Q: A tyrosine on a helix of the adapter protein ClpS lies amid the site that this 80-residue minibinder is modelled to cover. These are the sequences.

Target: MGDVSVAPTEIERPESSEAPVERPEPDVPWATLVHNDPVNLMSYVTYVFRSYFGYPKDKADKLMLDVHHKGRAVVSTGSREEMERDVQAMHGYGLWATLTRDR

Starting binder: GEEEEEEDEDEELLLNNPALARLLIQAMRFLMAGDIESAAELLRSSDAEDAEEAIRFFQKIPERNPRMREVFERVLRELR

The two are predicted to dock like this:
């Protein structure tokens, strides 16, 4: 009975790993999404976007208004690692933020 | 408008007062968690002028969010 367990026949056929290099990689950038929070302090949200991202007031206000009126806004895009850092930064400011694919 | 000017003044206050901004950040996190005791202790241990400004910001919580208004009112009672 144990001699069958030393014959890793199913392991010897990892054909999915031999797929052609033509297999498409995900090419859609990642995004940090900020959601309308229960406190809804508009000037604070604008402050965060200007302070952390360095956005000019016009851009920060537009993003804040999207959060307030549309319920959410894409505030940053980039690599997964960059957006993970941005999401954590938004959490540090007390904002409701999530990581998503920018489709 | 007059509301737009007030929001610009509030934003400028936060940009020019990092201690107030940090206080507001931490107080907001406690309020959203419903941690009334921690929020009250934070405000009590902070500079009195900064605490008063943070309270002014939170008084703007919209009426459509009665849960957060109730949490904030409990914090005010704890401060007494």
């Amino acid at each position: 009975m144990g001699d069958v367990s030393v014959a890793p026949t199913e392991i010897e056929r990892p054909e999915s790993s031999e797929a052609p290099v033509e297999r498409p990689e995900p090419d859609v950038p990642w995004a940090t999404l900020v959601h309308n929070d229960p406190v809804n302090l508009m000037s604070y949200v604008t402050y965060v976007f200007r302070s952390y991202f360095g956005y000019p007031k016009d851009k920060a206000d537009k993003l804040m208004l999207d959060v307030h009126h549309k319920g959410r806004a894409v505030v940053s895009t980039g690599s997964r690692e960059e957006m993970e850092r941005d999401v954590q930064a938004m959490h540090g400011y007390g904002l409701w933020a999530t990581l998503t694919r920018d489709r | 408008g007059e509301e737009e000017e007030e929001e610009d003044e509030d934003e400028e206050l936060l940009l020019n007062n990092p201690a107030l901004a940090r206080l507001l950040i931490q107080a907001m996190r406690f309020l959203m968690a419903g941690d009334i005791e921690s929020a009250a202790e934070l405000l009590r241990s902070s500079d009195a002028e900064d605490a008063e400004e943070a309270i002014r910001f939170f008084q703007k919580i919209p009426e459509r969010n009665p849960r957060m208004r109730e949490v904030f009112e409990r914090v005010l009672r704890e401060l007494r």

How should I read what follows?

A: Structures and outcomes alike are computed, not measured, with each mutation's effect inferred from a predicted complex. That tyrosine is the target's Tyr47. Mutations are always in the binder, and each design is compared with the working design, the best so far.

Q: Glu7 grazes the target's Met42 and Ser43, and Leu24 rests on its Tyr44. With Glu7Gln + Leu24Arg, is the binder predicted to hold more firmly?

A: No, less firmly, and no reliable pose emerges. A charge replacing leucine against an aromatic ring may be costly, but the mutations aren't separated.

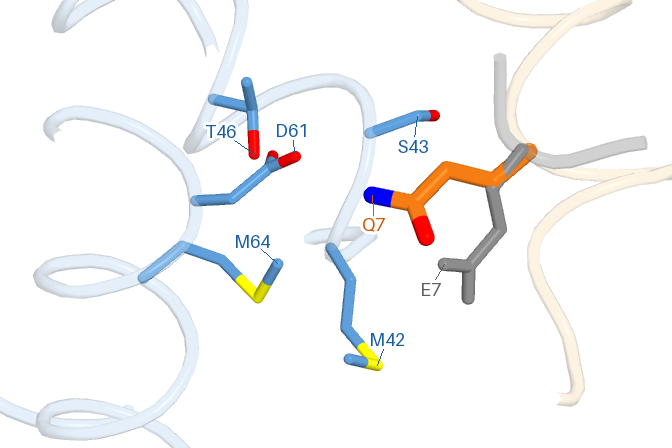
Glu7Gln near Met42 and Ser43, with the old side chain gray, the new one orange and target residues blue. Throughout, dashed lines are the polar contacts of just the one model drawn; the text goes by what most predictions agree on, which may be fewer bonds.

Q: Ile25 meets the target's Tyr44 and Tyr93, while Asn65 touches its Pro38 and hydrogen-bonds to that backbone. Would Ile25Leu + Asn65Phe be expected to outcompete the working design?

A: No, it would plausibly lose. Its placement is uncertain. Phenylalanine's side chain cannot hydrogen-bond and leucine branches differently, so either could matter.

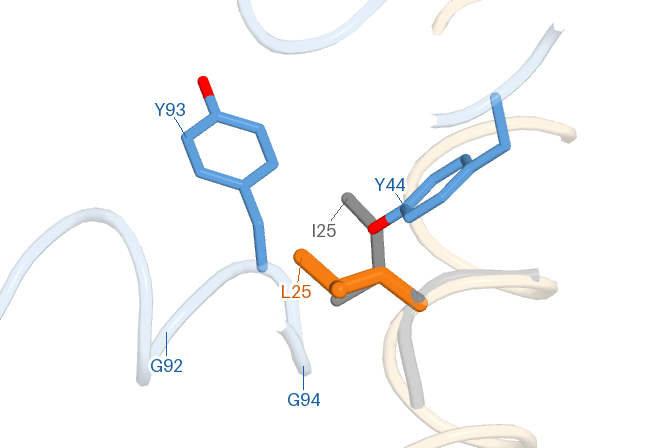
Ile25Leu, overlaid on the earlier pose, near Tyr44 and Tyr93.

Q: Phe57 only brushes the target's Leu41 and Ser43. True or false: Phe57Tyr weakens predicted binding.

A: True, and the model cannot place the binder confidently. Such light contacts don't explain why an added hydroxyl hurts.

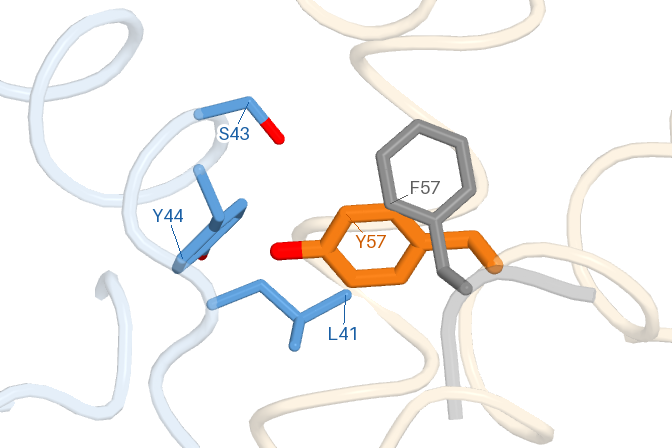
Phe57Tyr near Leu41, Ser43 and Tyr44.

Q: Glu7 skirts the target's Met42 and Ser43, and Leu14 lies against its Tyr44 and Tyr47. Is Glu7Arg + Leu14Phe a predicted improvement?

A: No, a regression, with no dependable pose. Phenylalanine may crowd the tyrosines, though this pair alone can't establish that.

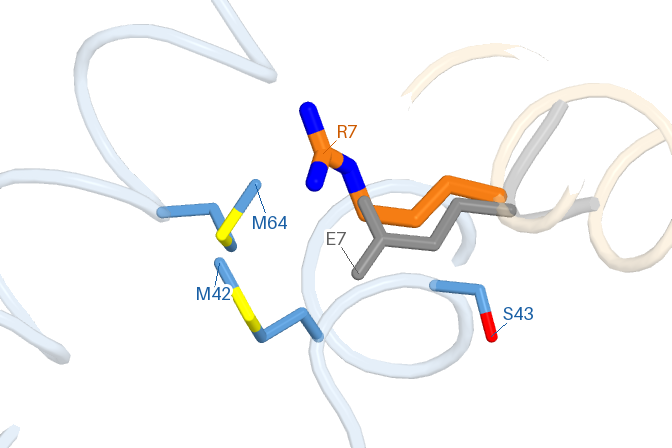
Glu7Arg near Met42, Ser43 and Met64.

Q: With Glu7Arg alone replacing that lightly touching glutamate, is the modelled grip firmer?

A: No, about as firm, so the working design stays. Arg7 settles against the target's Met42. Since arginine is tolerated, Leu14Phe probably caused the previous loss.

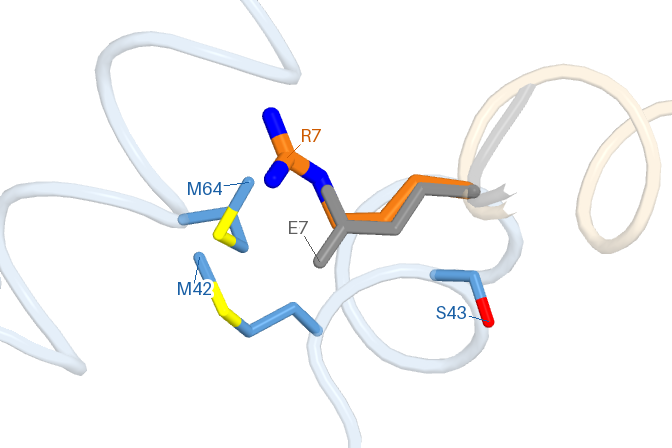
Glu7Arg beside Met42, Ser43 and Met64.

Q: Glu7 sits at the edge of the interface, while Phe58 presses on the target's Leu41. Should we expect Glu7Leu + Phe58Gln to outcompete the working design?

A: No, it would plausibly lose, and its pose is unresolved. Polar glutamine may cover Leu41 poorly, but Leu7 could contribute too.

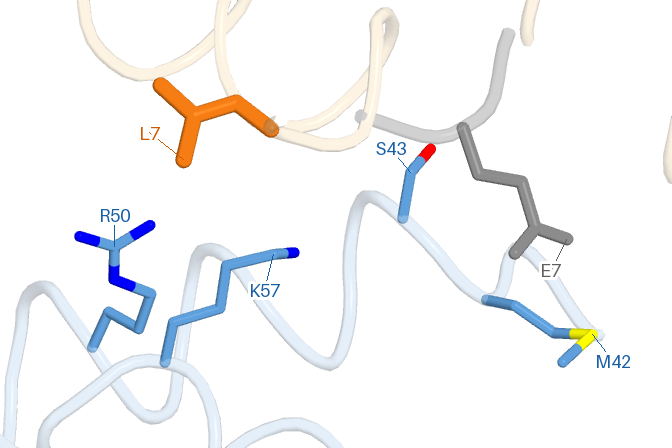
Glu7Leu, overlaid on the earlier pose, near Met42 and Ser43.

Q: Leu24 leans on the target's Tyr44. True or false: with Leu24Phe, the binder is predicted to bind less well.

A: True, and no trustworthy arrangement appears. Both replacements tried here are larger than leucine, suggesting limited room.

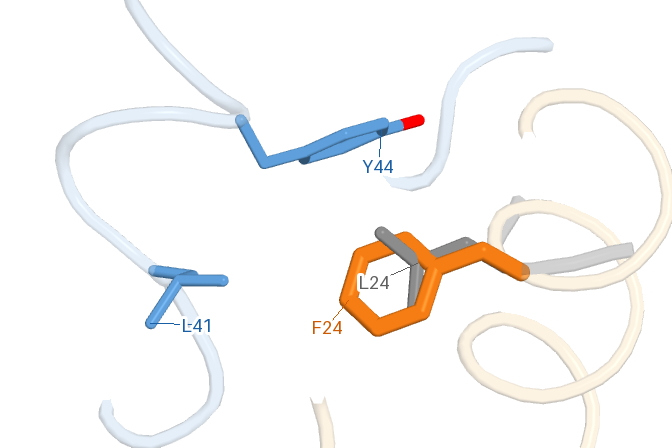
Leu24Phe near Leu41 and Tyr44.

Q: Does Phe57Ser, removing the ring that skims the target's Leu41 and Ser43, improve computed binding?

A: No, it is a regression, without a clear pose. Since tyrosine also loses, phenylalanine may support the binder's own fold.

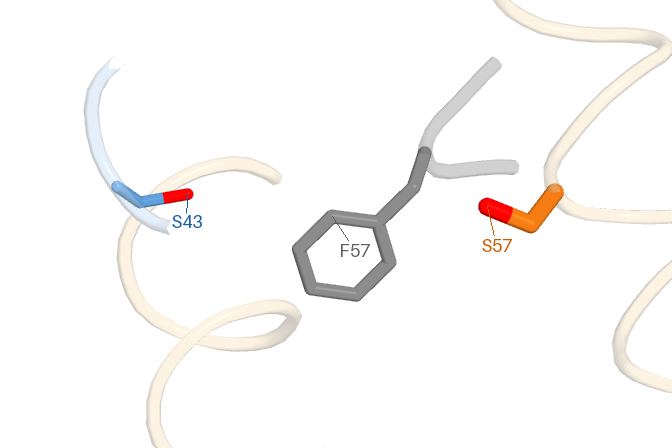
Phe57Ser near Ser43.

Q: Asp8 forms a salt bridge with the target's Lys57, and the binder's Phe57 lies close to the target's Leu41. Would Asp8Asn + Phe57Ile hold more firmly in the model?

A: No, less firmly, with the docking left uncertain. Asparagine gives up the charge pairing, but other changes at binder position 57 lose unaided, so blame is unclear.

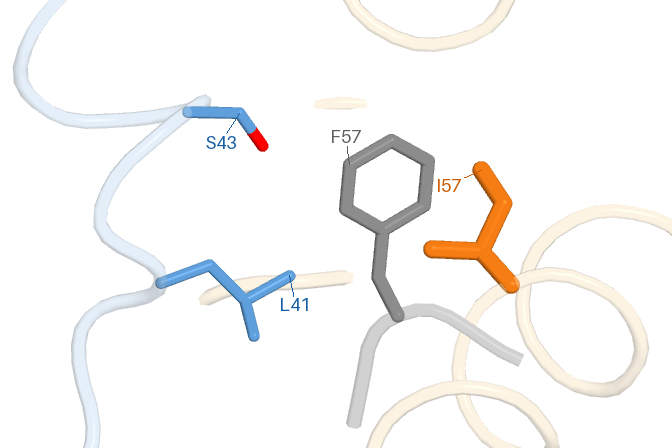
Phe57Ile near Leu41 and Ser43.

Q: Glu11 touches the target's Thr46, forms salt bridges with its Arg50 and Lys57, and sits near its like-charged Asp61. Phe58 covers the target's Leu41. Is Glu11Phe + Phe58Tyr predicted to beat the working design?

A: No, it would plausibly lose, and it finds no convincing pose. A bulky ring may fit badly at 11, or a hydroxyl at 58.

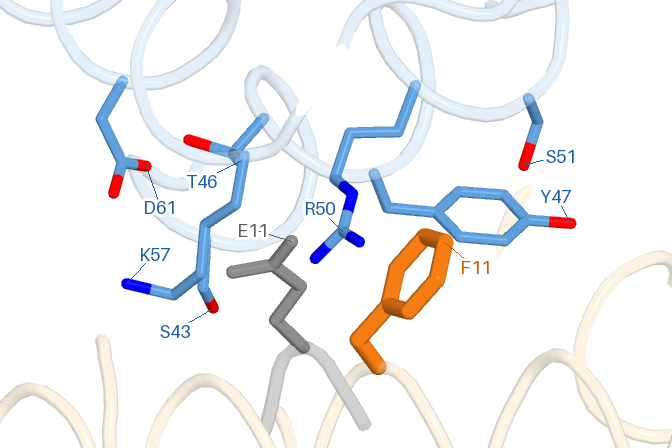
Glu11Phe near Thr46, Tyr47, Arg50 and Lys57.

Q: Met28 nestles among the target's Val39, Leu41 and Tyr44. True or false: Met28Ser lowers predicted affinity.

A: True, and the complex becomes uncertain. Small, polar serine probably leaves a gap where methionine fills a hydrophobic patch.

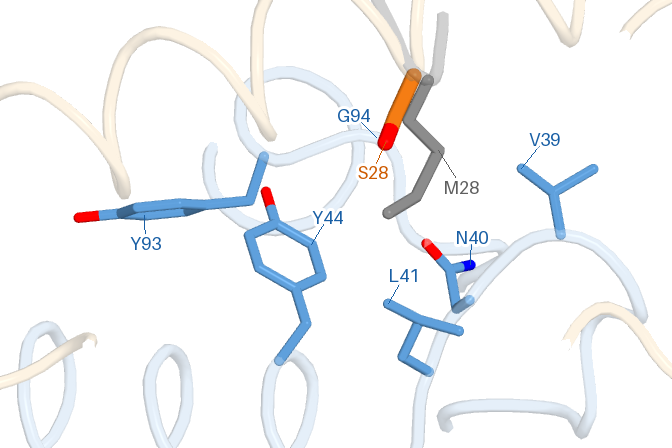
Met28Ser near Val39, Leu41 and Tyr44.

Q: Leu15 rests on the target's Tyr47. Is Leu15Val an improvement in modelled binding?

A: No, a regression, again lacking a reliable pose. Valine is shorter and less suited to helices, so it may lose reach or unsettle the binder's first helix.

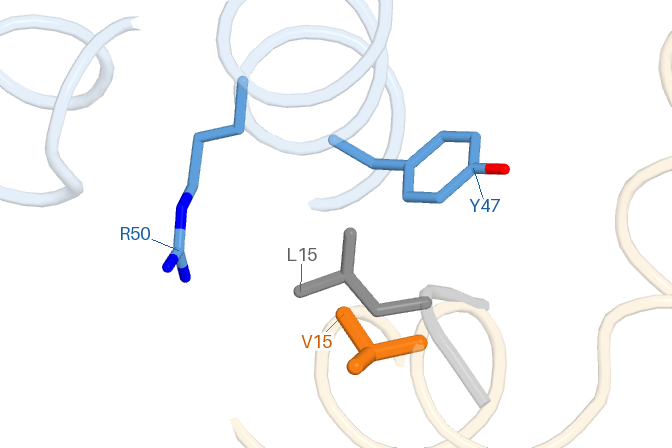
Leu15Val near Tyr47 and Arg50.

Q: Glu11 pairs with the target's Arg50 and Lys57, close to its Asp61. Arg64, in a binder loop, grazes the target's Asn36, Asn40 and His68. With Glu11Thr + Arg64Lys, is the predicted hold firmer?

A: Yes, far firmer, and this becomes the working design. Thr11 hydrogen-bonds to the backbone of the target's Ser43 and fits against its Thr46 and Tyr47. The binder's Glu12 takes up a salt bridge with Arg50, while Lys64 just brushes His68. Compact threonine may seat the helix better and relieve repulsion from Asp61, although neither mutation is tested alone.

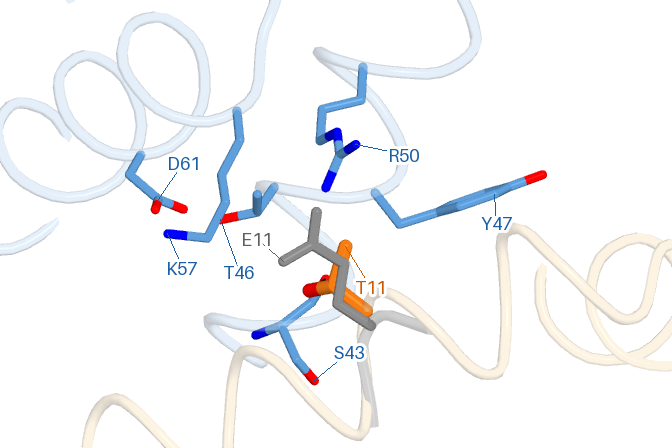
Glu11Thr among Ser43, Thr46, Tyr47 and Arg50.

Q: Glu7 still makes only glancing contact with the target's Met42 and Ser43. Would Glu7Arg be expected to outcompete this working design?

A: Yes, plausibly it would, and it is carried forward. Arg7 lays its long side chain against Met42. The same contact brought no gain earlier, so its value seems to depend on the background, perhaps on Thr11 one helical turn away.

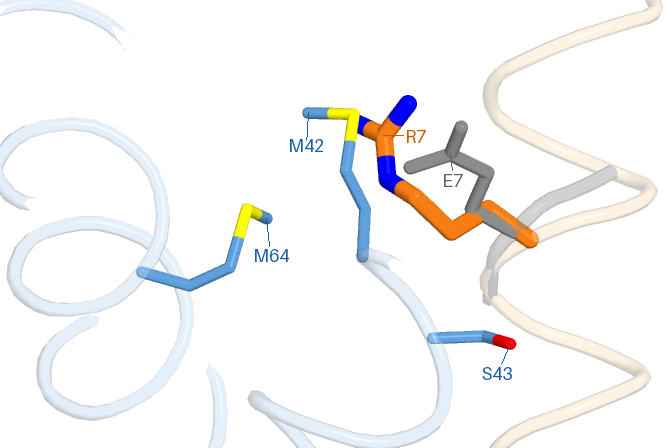
Glu7Arg alongside Met42, Ser43 and Met64.

Q: Phe57 lightly touches the target's Leu41 and Ser43, and Met68 sits on its Pro38 and Val39. True or false: Phe57Arg + Met68Leu is predicted to bind less well.

A: True, far less well, with no credible pose. A charge in place of the ring may disturb hydrophobic packing, though the shorter Leu68 could share responsibility.

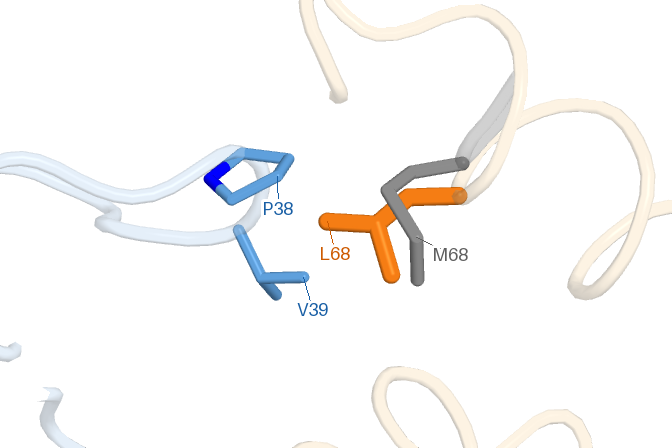
Met68Leu, overlaid on the earlier pose, near Pro38 and Val39.

Q: Leu15 now contacts the target's Tyr47, Arg50 and Ser51, while Lys64 hardly reaches its His68. Does Leu15Phe + Lys64Tyr improve predicted binding?

A: Yes, an improvement, and both mutations are kept. Phe15 keeps the same partners, and Tyr64 has no lasting target contact. Elsewhere, the binder's Leu31 gains the target's Val39, and Met32 gains Gly94 and Trp96. The binder's Phe58 leaves Leu41, and Asn65 loses its packing and hydrogen bond with Pro38. A broader side chain at 15 may cover Tyr47 better, consistent with valine's loss, but the loop mutation could also drive these shifts.

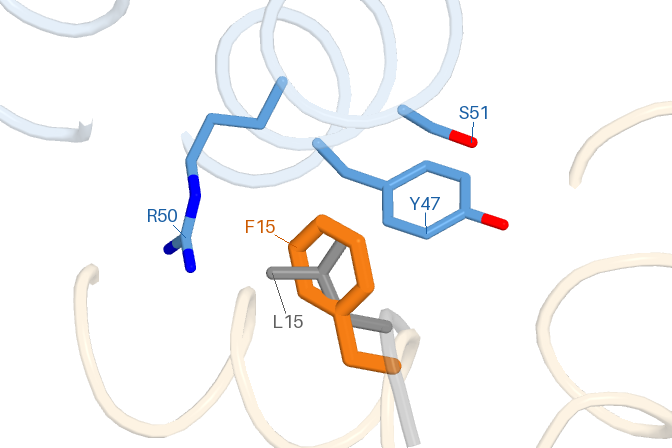
Leu15Phe against Tyr47, Arg50 and Ser51.

Q: Which design is best overall?

A: That last one, with Glu7Arg + Glu11Thr + Leu15Phe + Arg64Tyr relative to the start. Its predicted binding is far better, and its modelled interface is confident.

Final binder: GEEEEERDEDTELLFNNPALARLLIQAMRFLMAGDIESAAELLRSSDAEDAEEAIRFFQKIPEYNPRMREVFERVLRELR

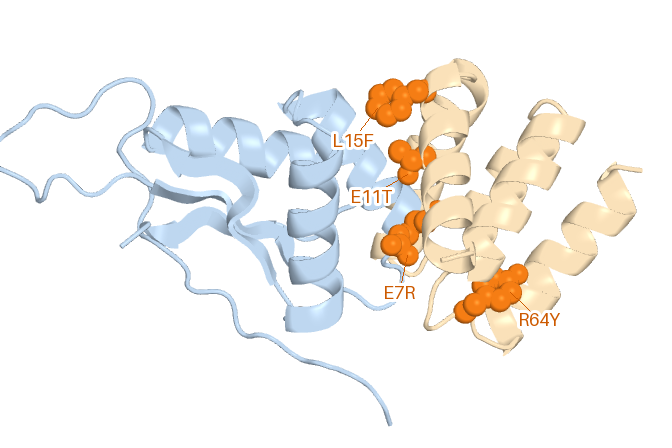
The whole final complex, with the target pale blue, the binder pale orange and side chains that differ from the start as orange spheres.

Q: What does this target want from a binder?

A: The predictions favor hydrophobic cover for the target's Val39, Leu41, Tyr44 and Tyr47. On the binder, that means leucines at 14 and 24, a large nonpolar residue at 15 and methionine at 28, supported by Ile25, Met32 and Phe57.

Around that core, they favor compact Thr11 bonding to the target's Ser43 backbone, Arg7 against its Met42 once Thr11 is present, and acidic residues at binder positions 8 and 12 facing its Lys57 and Arg50. Support for Thr11 and Phe15 comes from paired mutations, and support for the acids mainly from modelled contacts.

The predictions argue against enlarging the binder's Leu24 and probably Leu14, shrinking the side chains at 15 or 28, and replacing Phe57, however slight its contact first appears.